Designing an antibody Fv against a WYL domain-containing protein

Target, from a Crateriforma WYL domain-containing protein: MTERELKRMRSLLMKASDPDRYAARIQYIDADGKVTDRIISPIRMTTPTTVRALCLQREEVRQFRLASIRTIELVPAHEVTMGRESEW

Starting Fv: VH: QVQLQQSGPEVVKPGASVKMSCKASGYTFTDRKLHWVRQKPGQGLDWIGYIRPKDGYTDYDEKFKGKATLTSDTSTSTAYMELSSLRSEDTAVYYCARSMKGLKGIGSLSYWGQGTLVTVSS VL: DIVMTQSPDSLAVSLGERVTMNCKSSQSLDNIFKGGNLLAWYQQKPGQSPKLLIYWASTRASGVPDRFSGSGSGTDFTLTISSVQAEDVAVYYCQQFEEGLTFGGGTKLEIK

In silico complex, binder last:
Amino acid sequence: MTERELKRMRSLLMKASDPDRYAARIQYIDADGKVTDRIISPIRMTTPTTVRALCLQREEVRQFRLASIRTIELVPAHEVTMGRESEW
Amino acid sequence: QVQLQQSGPEVVKPGASVKMSCKASGYTFTDRKLHWVRQKPGQGLDWIGYIRPKDGYTDYDEKFKGKATLTSDTSTSTAYMELSSLRSEDTAVYYCARSMKGLKGIGSLSYWGQGTLVTVSS
Amino acid sequence: DIVMTQSPDSLAVSLGERVTMNCKSSQSLDNIFKGGNLLAWYQQKPGQSPKLLIYWASTRASGVPDRFSGSGSGTDFTLTISSVQAEDVAVYYCQQFEEGLTFGGGTKLEIK
Repeated sequence: MTERELKRMRSLLMKASDPDRYAARIQYIDADGKVTDRIISPIRMTTPTTVRALCLQREEVRQFRLASIRTIELVPAHEVTMGRESEW
Repeated sequence: QVQLQQSGPEVVKPGASVKMSCKASGYTFTDRKLHWVRQKPGQGLDWIGYIRPKDGYTDYDEKFKGKATLTSDTSTSTAYMELSSLRSEDTAVYYCARSMKGLKGIGSLSYWGQGTLVTVSS
Repeated sequence: DIVMTQSPDSLAVSLGERVTMNCKSSQSLDNIFKGGNLLAWYQQKPGQSPKLLIYWASTRASGVPDRFSGSGSGTDFTLTISSVQAEDVAVYYCQQFEEGLTFGGGTKLEIK
């Protein structure tokens, strides 16, 4: 990853860390090389190139390597957190 | 409406095993982890572990490894916990619980069963 | 593991009083990002299952009266009841989800 790509990635993660405004939708390459789709709420950077985040699909906090994030986009929080107050 | 219905109270002797159930309704059972929590008489809450019904994956707090075994039956939307080699200190109420829906709700247990009292007595 | 320590163990107050109880984590739950305080508060009335009151340190769960509020960050968190009612007699537990899932020892609230 270039320095410019890392700076953009960190900026989007920072914005996505406000769970009342945003989440991040990412395509993530796992350890087996499989591309997976994740919706995350970033918690903290554990190193300059790794982030801990809540992962909707895994229902837990997980670590993500920035170099393994293939795509990232902001998603409005209300599109992800609908139904958080009551079960359907 | 989400409901977690637990099996009735158990009285058992030291050394025995017990298997209790938690029947889920009002949501798709395979979509969510189900947590188990112990509460000894007059004491606080201890997280035991969770099961992921979709693939049967389990995770346990260290002190319950070898004591608790979590399973589930997706055809009946029911989770089970078996406690082995019971001792008097295992006397407690055991809860199943599920988190809120949504990303922000992960890890916050908003749905609880009514609890299963297990009494271990000589 | 992250240890959650609650204080006081118990307290007794008059109806209508303001109550504050504390929860301290052995590791910071704070982060570089704004939204990382994975801390919840539960109410357990006698003979009942626990009930979620607050999640993400300060967000009230649905149906929870606004006299309940949560605050804090890092290692120090508080639950405040602005005007205690008779139905608030309970034990209150904090819980973290940053790493594993750990509850505090509880604070028992009584009406004197």

Numbering is sequential along each chain. Binder residues are marked HC (heavy) or LC (light); unmarked residues are the target's. All structures and binding effects were computed, not measured.

The site combined hydrophobic Ile43, Leu54 and Leu56 with charged surroundings. Initially, HC Arg32 and HC Lys33 paired with acidic Glu59 and Glu60, while LC Glu98 paired with basic Arg44 and Arg52. Each round modified the best design so far, called the reference.

Round 1 tried HC G26F + HC K104Y + LC F33I + LC Y55N. The glycine had grazed Trp88, the lysine paired with Asp20, the phenylalanine packed extensively around Ile43, and the tyrosine hydrogen-bonded to Arg84. The set was expected to reduce affinity greatly. No reliable complex emerged, so contacts could not explain why.

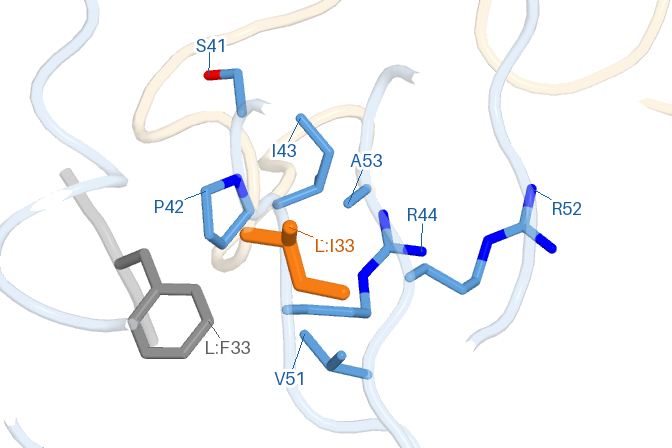
LC F33I, overlaid on the earlier pose near Pro42, Ile43 and Arg44, with the old side chain gray, the new orange and target residues blue. Only one of the repeated predictions is pictured each time, with dashes for its possible hydrogen bonds; only those that persist from model to model count as bonds in the text.

Round 2 made HC K101Y + HC L103N + HC Y111R + LC S62Y. The leucine had packed against Leu54, Leu56 and Val80; the lysine and tyrosine touched Glu87, and the serine had no steady partner. Expected affinity fell. Both new tyrosines found contacts, but HC Asn103 kept only Leu56 while bonding to the Pro19 backbone. Lost hydrophobic burial and lost bonds to Glu60 probably outweighed the gains.

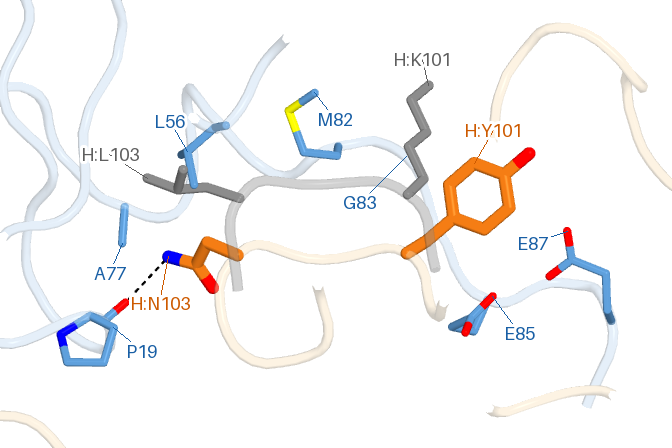
HC L103N + HC K101Y with Pro19, Leu56, Met82 and Glu85.

Round 3 combined HC Y50K + LC S28H + LC G36D + LC A61Q. The tyrosine had hydrogen-bonded to Glu60; the others touched little or nothing. This was expected to reduce affinity. HC Lys50 formed a salt bridge with Glu60, but HC Lys33 lost a bond to Glu59, perhaps because two lysines crowded one acidic patch.

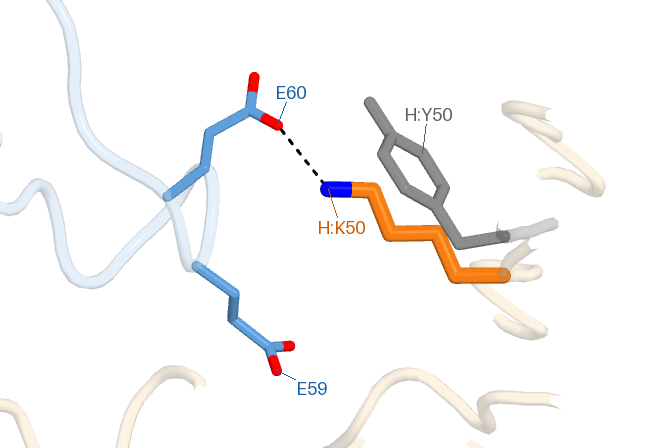
HC Y50K beside Glu59 and Glu60.

Round 4 introduced LC I32H + LC K34G, replacing light contacts with Ile43, Met45 and Ser17. Expected to enhance affinity, this design became the reference. LC His32 packed against Arg44, and both it and LC Phe33 formed backbone hydrogen bonds with Ile43. The glycine, though without a partner, may have helped the loop settle.

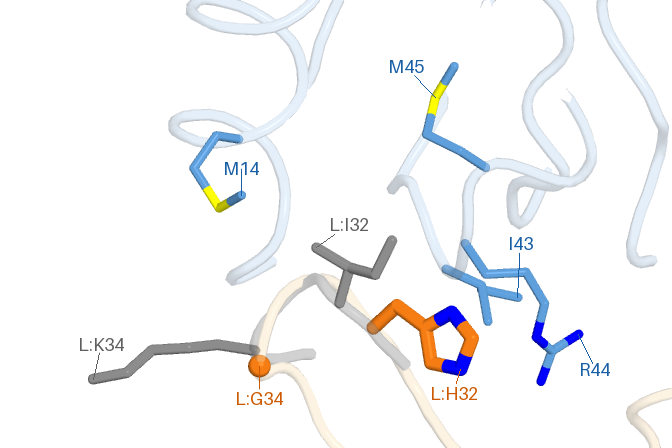
LC I32H + LC K34G near Ile43, Arg44 and Met45.

Round 5 tested HC Y57D + HC K101S + LC F33P + LC A57G. The lysine now lay against Met82 and the phenylalanine held its broad patch; the other two lacked steady contacts. Predicted affinity rose, and all four substitutions were carried forward. In a shifted pose, HC Asp57 paired with Arg58, HC Ser101 hydrogen-bonded to Glu85 and Glu87, and HC Arg32 reached Glu85. Neither new LC residue held a contact, so this polar network apparently more than repaid the lost aromatic packing.

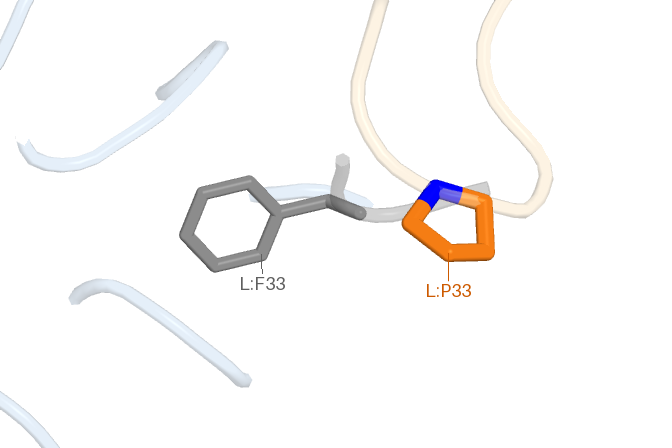
LC F33P, with the old binder overlaid on the new pose.

In round 6, HC R98G + HC G102K replaced an arginine paired with Glu85 and a glycine brushing Leu56. The pair was expected to reduce affinity. HC Lys102 merely grazed Val80, while HC Gly98 touched nothing and HC Arg32 lost both salt bridges. Positive charge seemed useful only where it could reach an acid.

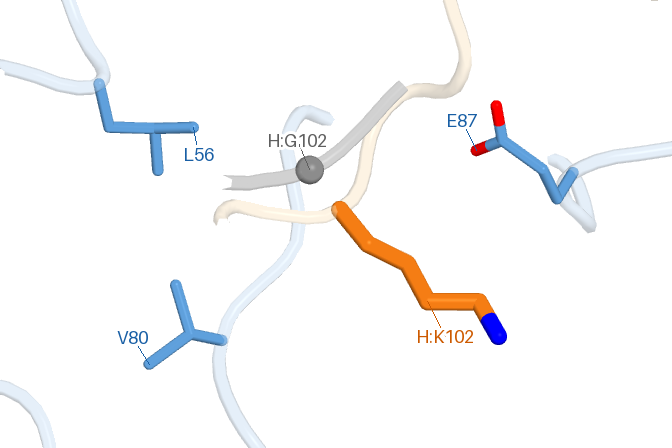
HC G102K near Leu56, Val80 and Glu87.

Round 7 made HC Y111K + LC F97Y. The tyrosine had hydrogen-bonded to Glu87, and the phenylalanine skimmed Leu54 and Val61. Reduced affinity was predicted. HC Lys111 bonded to the Ser86 backbone without forming a salt bridge. The pose moved and HC Ile106 left Leu54 and Glu60, a plausible cost.

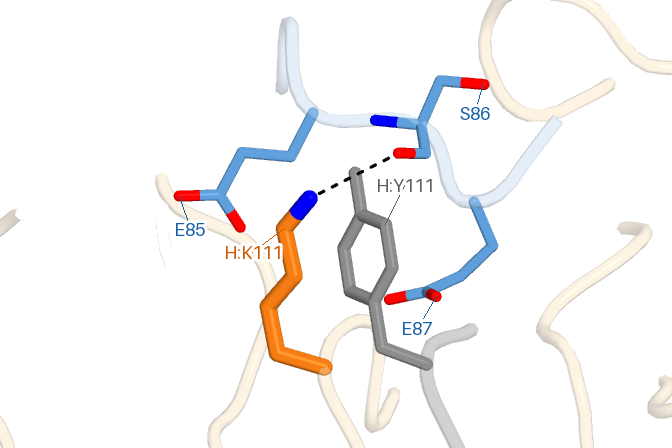
HC Y111K beside Glu85, Ser86 and Glu87.

Round 8, HC R32L + HC D57F, replaced the arginine bridging Glu59 and Glu85 and the aspartate paired with Arg58. It was expected to reduce affinity sharply. HC Leu32 packed against Glu59 and Met82, and HC Phe57 found no partner. Nonpolar contact apparently could not replace three salt bridges.

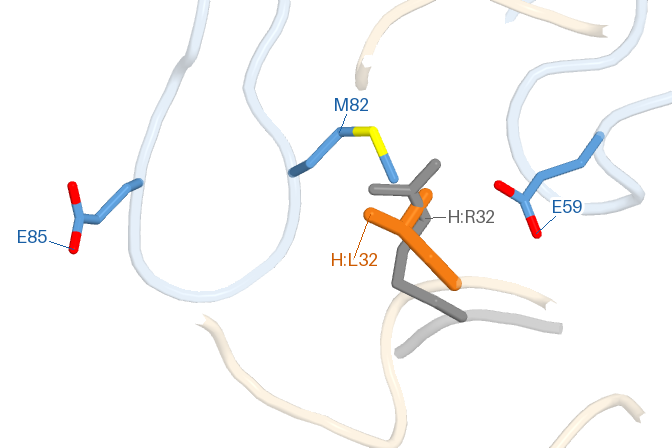
HC R32L with Glu59, Met82 and Glu85.

Round 9 tried HC K33S + HC R98T. The lysine had engaged Arg58, Glu59 and Glu60, and the arginine Glu85. Expected affinity dropped steeply. HC Ser33 hydrogen-bonded to Glu59, but both replaced residues' salt bridges vanished, as did that between HC Arg32 and Glu59. Short hydroxyl side chains probably lacked the necessary reach and charge.

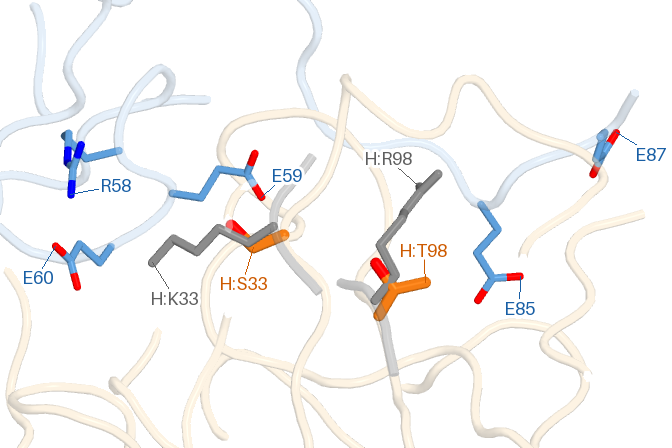
HC K33S + HC R98T with Glu59, Glu60 and Glu85.

Round 10 applied HC D57F + HC R98S to the partners of Arg58 and Glu85. A large reduction in affinity was expected. Neither newcomer held a contact, and HC Tyr50 lost both its hydrogen bonds. Broken charge pairing was again the likely cause, though neither substitution was tested alone.

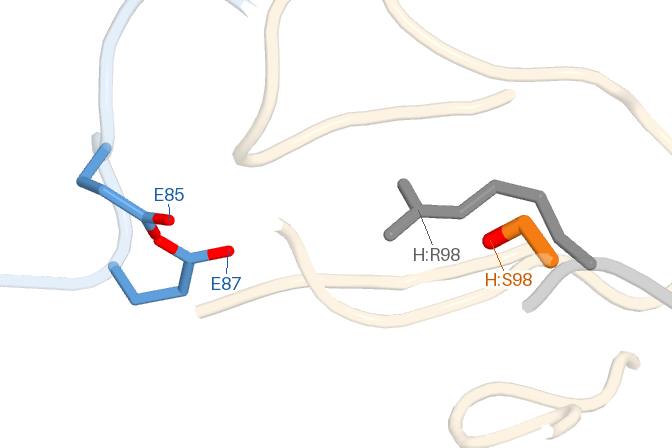
HC R98S near Glu85 and Glu87.

Round 11 combined HC Y50H + HC S99W + HC L103F + HC K104D. The tyrosine had bonded to Arg58 and Glu60, the serine to Glu59 and the lysine to Asp20; the leucine covered Ser41, Leu54 and Leu56. Together they were expected to reduce affinity. HC Phe103 packed more widely, HC Trp99 lay against Glu59, and HC Asp104 bonded to the Met82 backbone, seemingly too little return for the lost side-chain bonds.

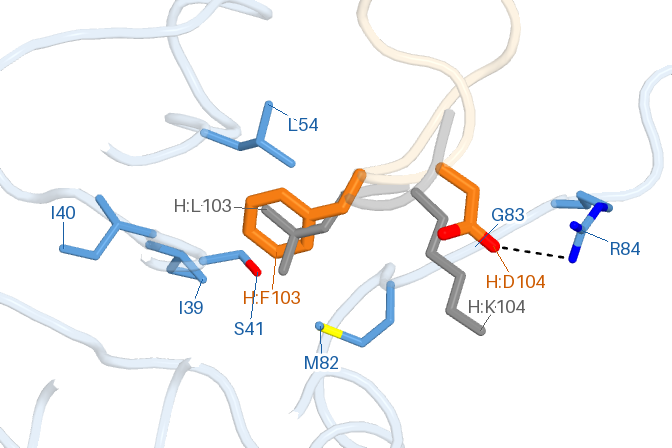
HC L103F + HC K104D with Ile39, Ile40, Leu54 and Met82.

Round 12, HC Y111W + LC F97Y, revisited the Glu87 hydrogen bond and the slight contacts with Leu54 and Val61. Predicted affinity declined. HC Trp111 had no steady partner. Other contacts changed as in round 7, hinting that the shared LC Tyr97 hydroxyl disturbed nearby packing.

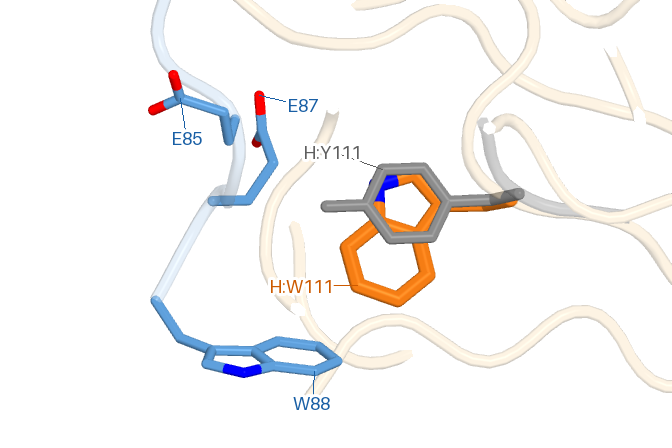
HC Y111W near Glu85, Glu87 and Trp88.

Round 13 tested HC D55Y + HC G102T + HC K104G + LC L38M. In order, the originals had grazed Arg58, brushed Leu56, paired with Asp20 and packed against Ile43. The set was expected to reduce affinity markedly. LC Met38 kept Ile43, and HC Thr102 and HC Gly104 reached Thr81. The pose shifted, however, and lost bonds to Arg58, Glu60 and Glu85 probably mattered more.

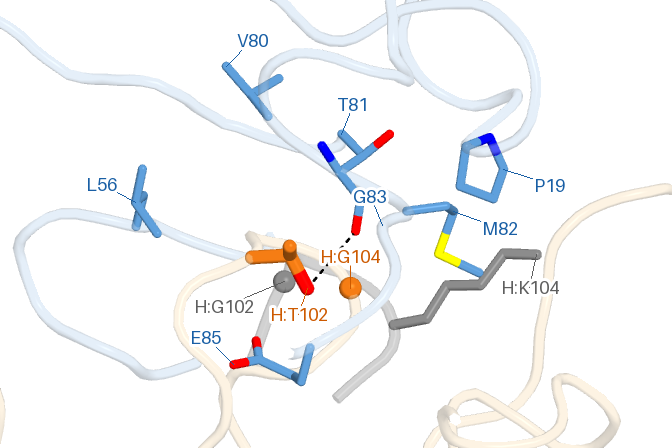
HC G102T + HC K104G near Leu56, Val80 and Thr81.

Round 14 made HC I106F + LC D30M. The isoleucine had rested against Leu54, Glu59 and Glu60, while the aspartate skimmed Ile43 and Arg44. Lower affinity was expected. HC Phe106 added Cys55 and Leu56, but both salt bridges to Glu85 disappeared; the larger ring may have displaced its neighbors.

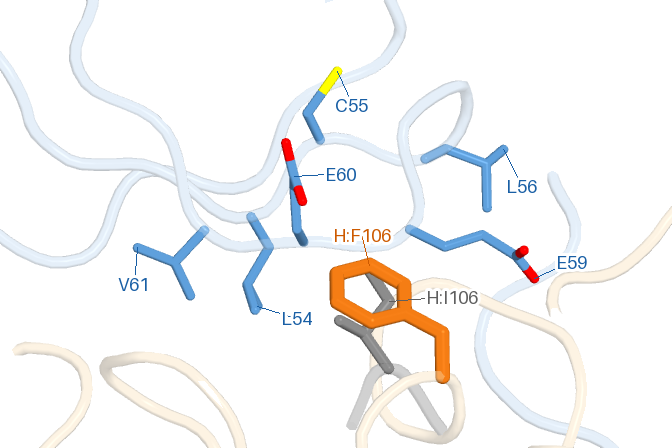
HC I106F among Leu54, Cys55, Leu56, Glu59 and Glu60.

Round 15 introduced HC M100R + LC G35Y at two positions without steady contacts. The pair was expected to enhance affinity and entered the reference. LC Tyr35 packed against Pro19, Leu54 and Thr81, and HC Leu103 gained backbone bonds to Val80 and Thr81, although some polar contacts elsewhere lapsed. HC Arg100 only grazed Ser86 and Glu87. New packing and added charge near the acidic tail could both have contributed.

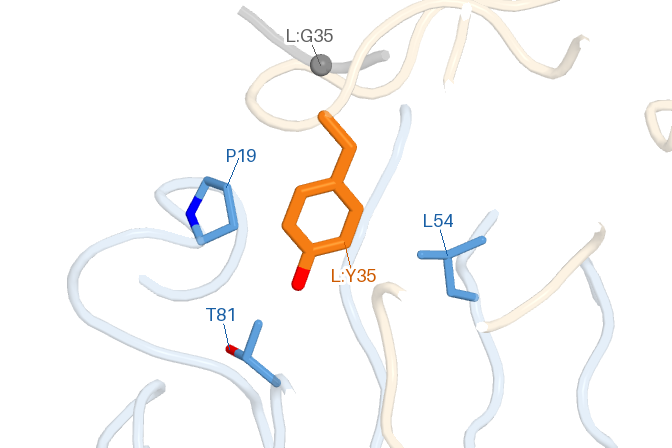
LC G35Y with Pro19, Leu54 and Thr81, the old binder overlaid on the new pose.

Round 16 tried HC R100Q + HC I106R, replacing that lightly engaged arginine and the isoleucine against Leu54, Glu59 and Glu60. This was expected to reduce affinity greatly. HC Arg106 lay against Leu54 and Val61 without pairing with either glutamate, and in the shifted pose HC Leu103 lost its backbone bonds. An unpaired charge probably suited this hydrophobic spot poorly.

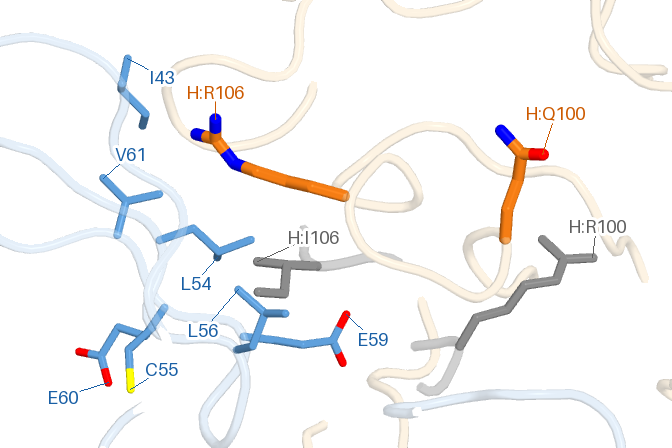
HC I106R + HC R100Q with Leu54, Glu59, Glu60 and Val61.

The best design came from round 15 and included the substitutions of rounds 4 and 5. Its expected affinity was far above the starting Fv's.

Final Fv: VH: QVQLQQSGPEVVKPGASVKMSCKASGYTFTDRKLHWVRQKPGQGLDWIGYIRPKDGDTDYDEKFKGKATLTSDTSTSTAYMELSSLRSEDTAVYYCARSRSGLKGIGSLSYWGQGTLVTVSS VL: DIVMTQSPDSLAVSLGERVTMNCKSSQSLDNHPGYGNLLAWYQQKPGQSPKLLIYWGSTRASGVPDRFSGSGSGTDFTLTISSVQAEDVAVYYCQQFEEGLTFGGGTKLEIK

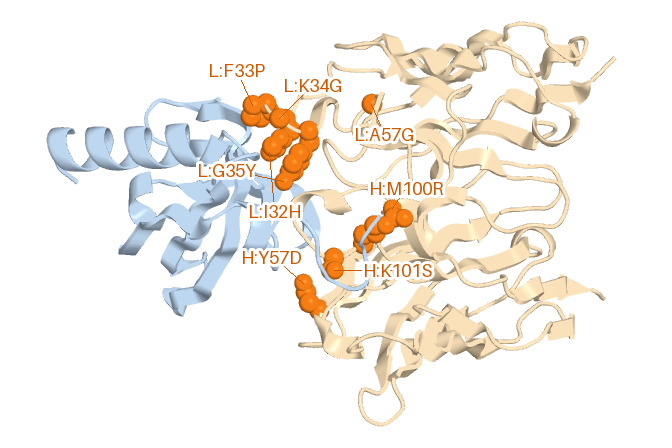
The final complex, target pale blue and binder pale orange, with changed side chains as orange spheres.

For this target, the predictions favored matched charges around a hydrophobic center: basic HC Arg32 and HC Lys33 facing Glu59 and Glu60, acidic HC Asp57 facing Arg58, and LC Asp30 and LC Glu98 at the Arg44 and Arg52 patch. HC Tyr50 and HC Ser99 added hydrogen bonds. The center suited aliphatic HC Leu103 and HC Ile106 and the rings of LC His32, LC Pro33 and LC Tyr35, while the third HC loop's backbone held Val80, Thr81 and Gly83. Substitutions always came in groups, so individual roles remained inferences. The predictions argued against removing charge at HC 32, 33, 57 or 98, putting polar side chains at HC 103 or 106, and adding aromatic bulk that broke several polar contacts without securing that loop.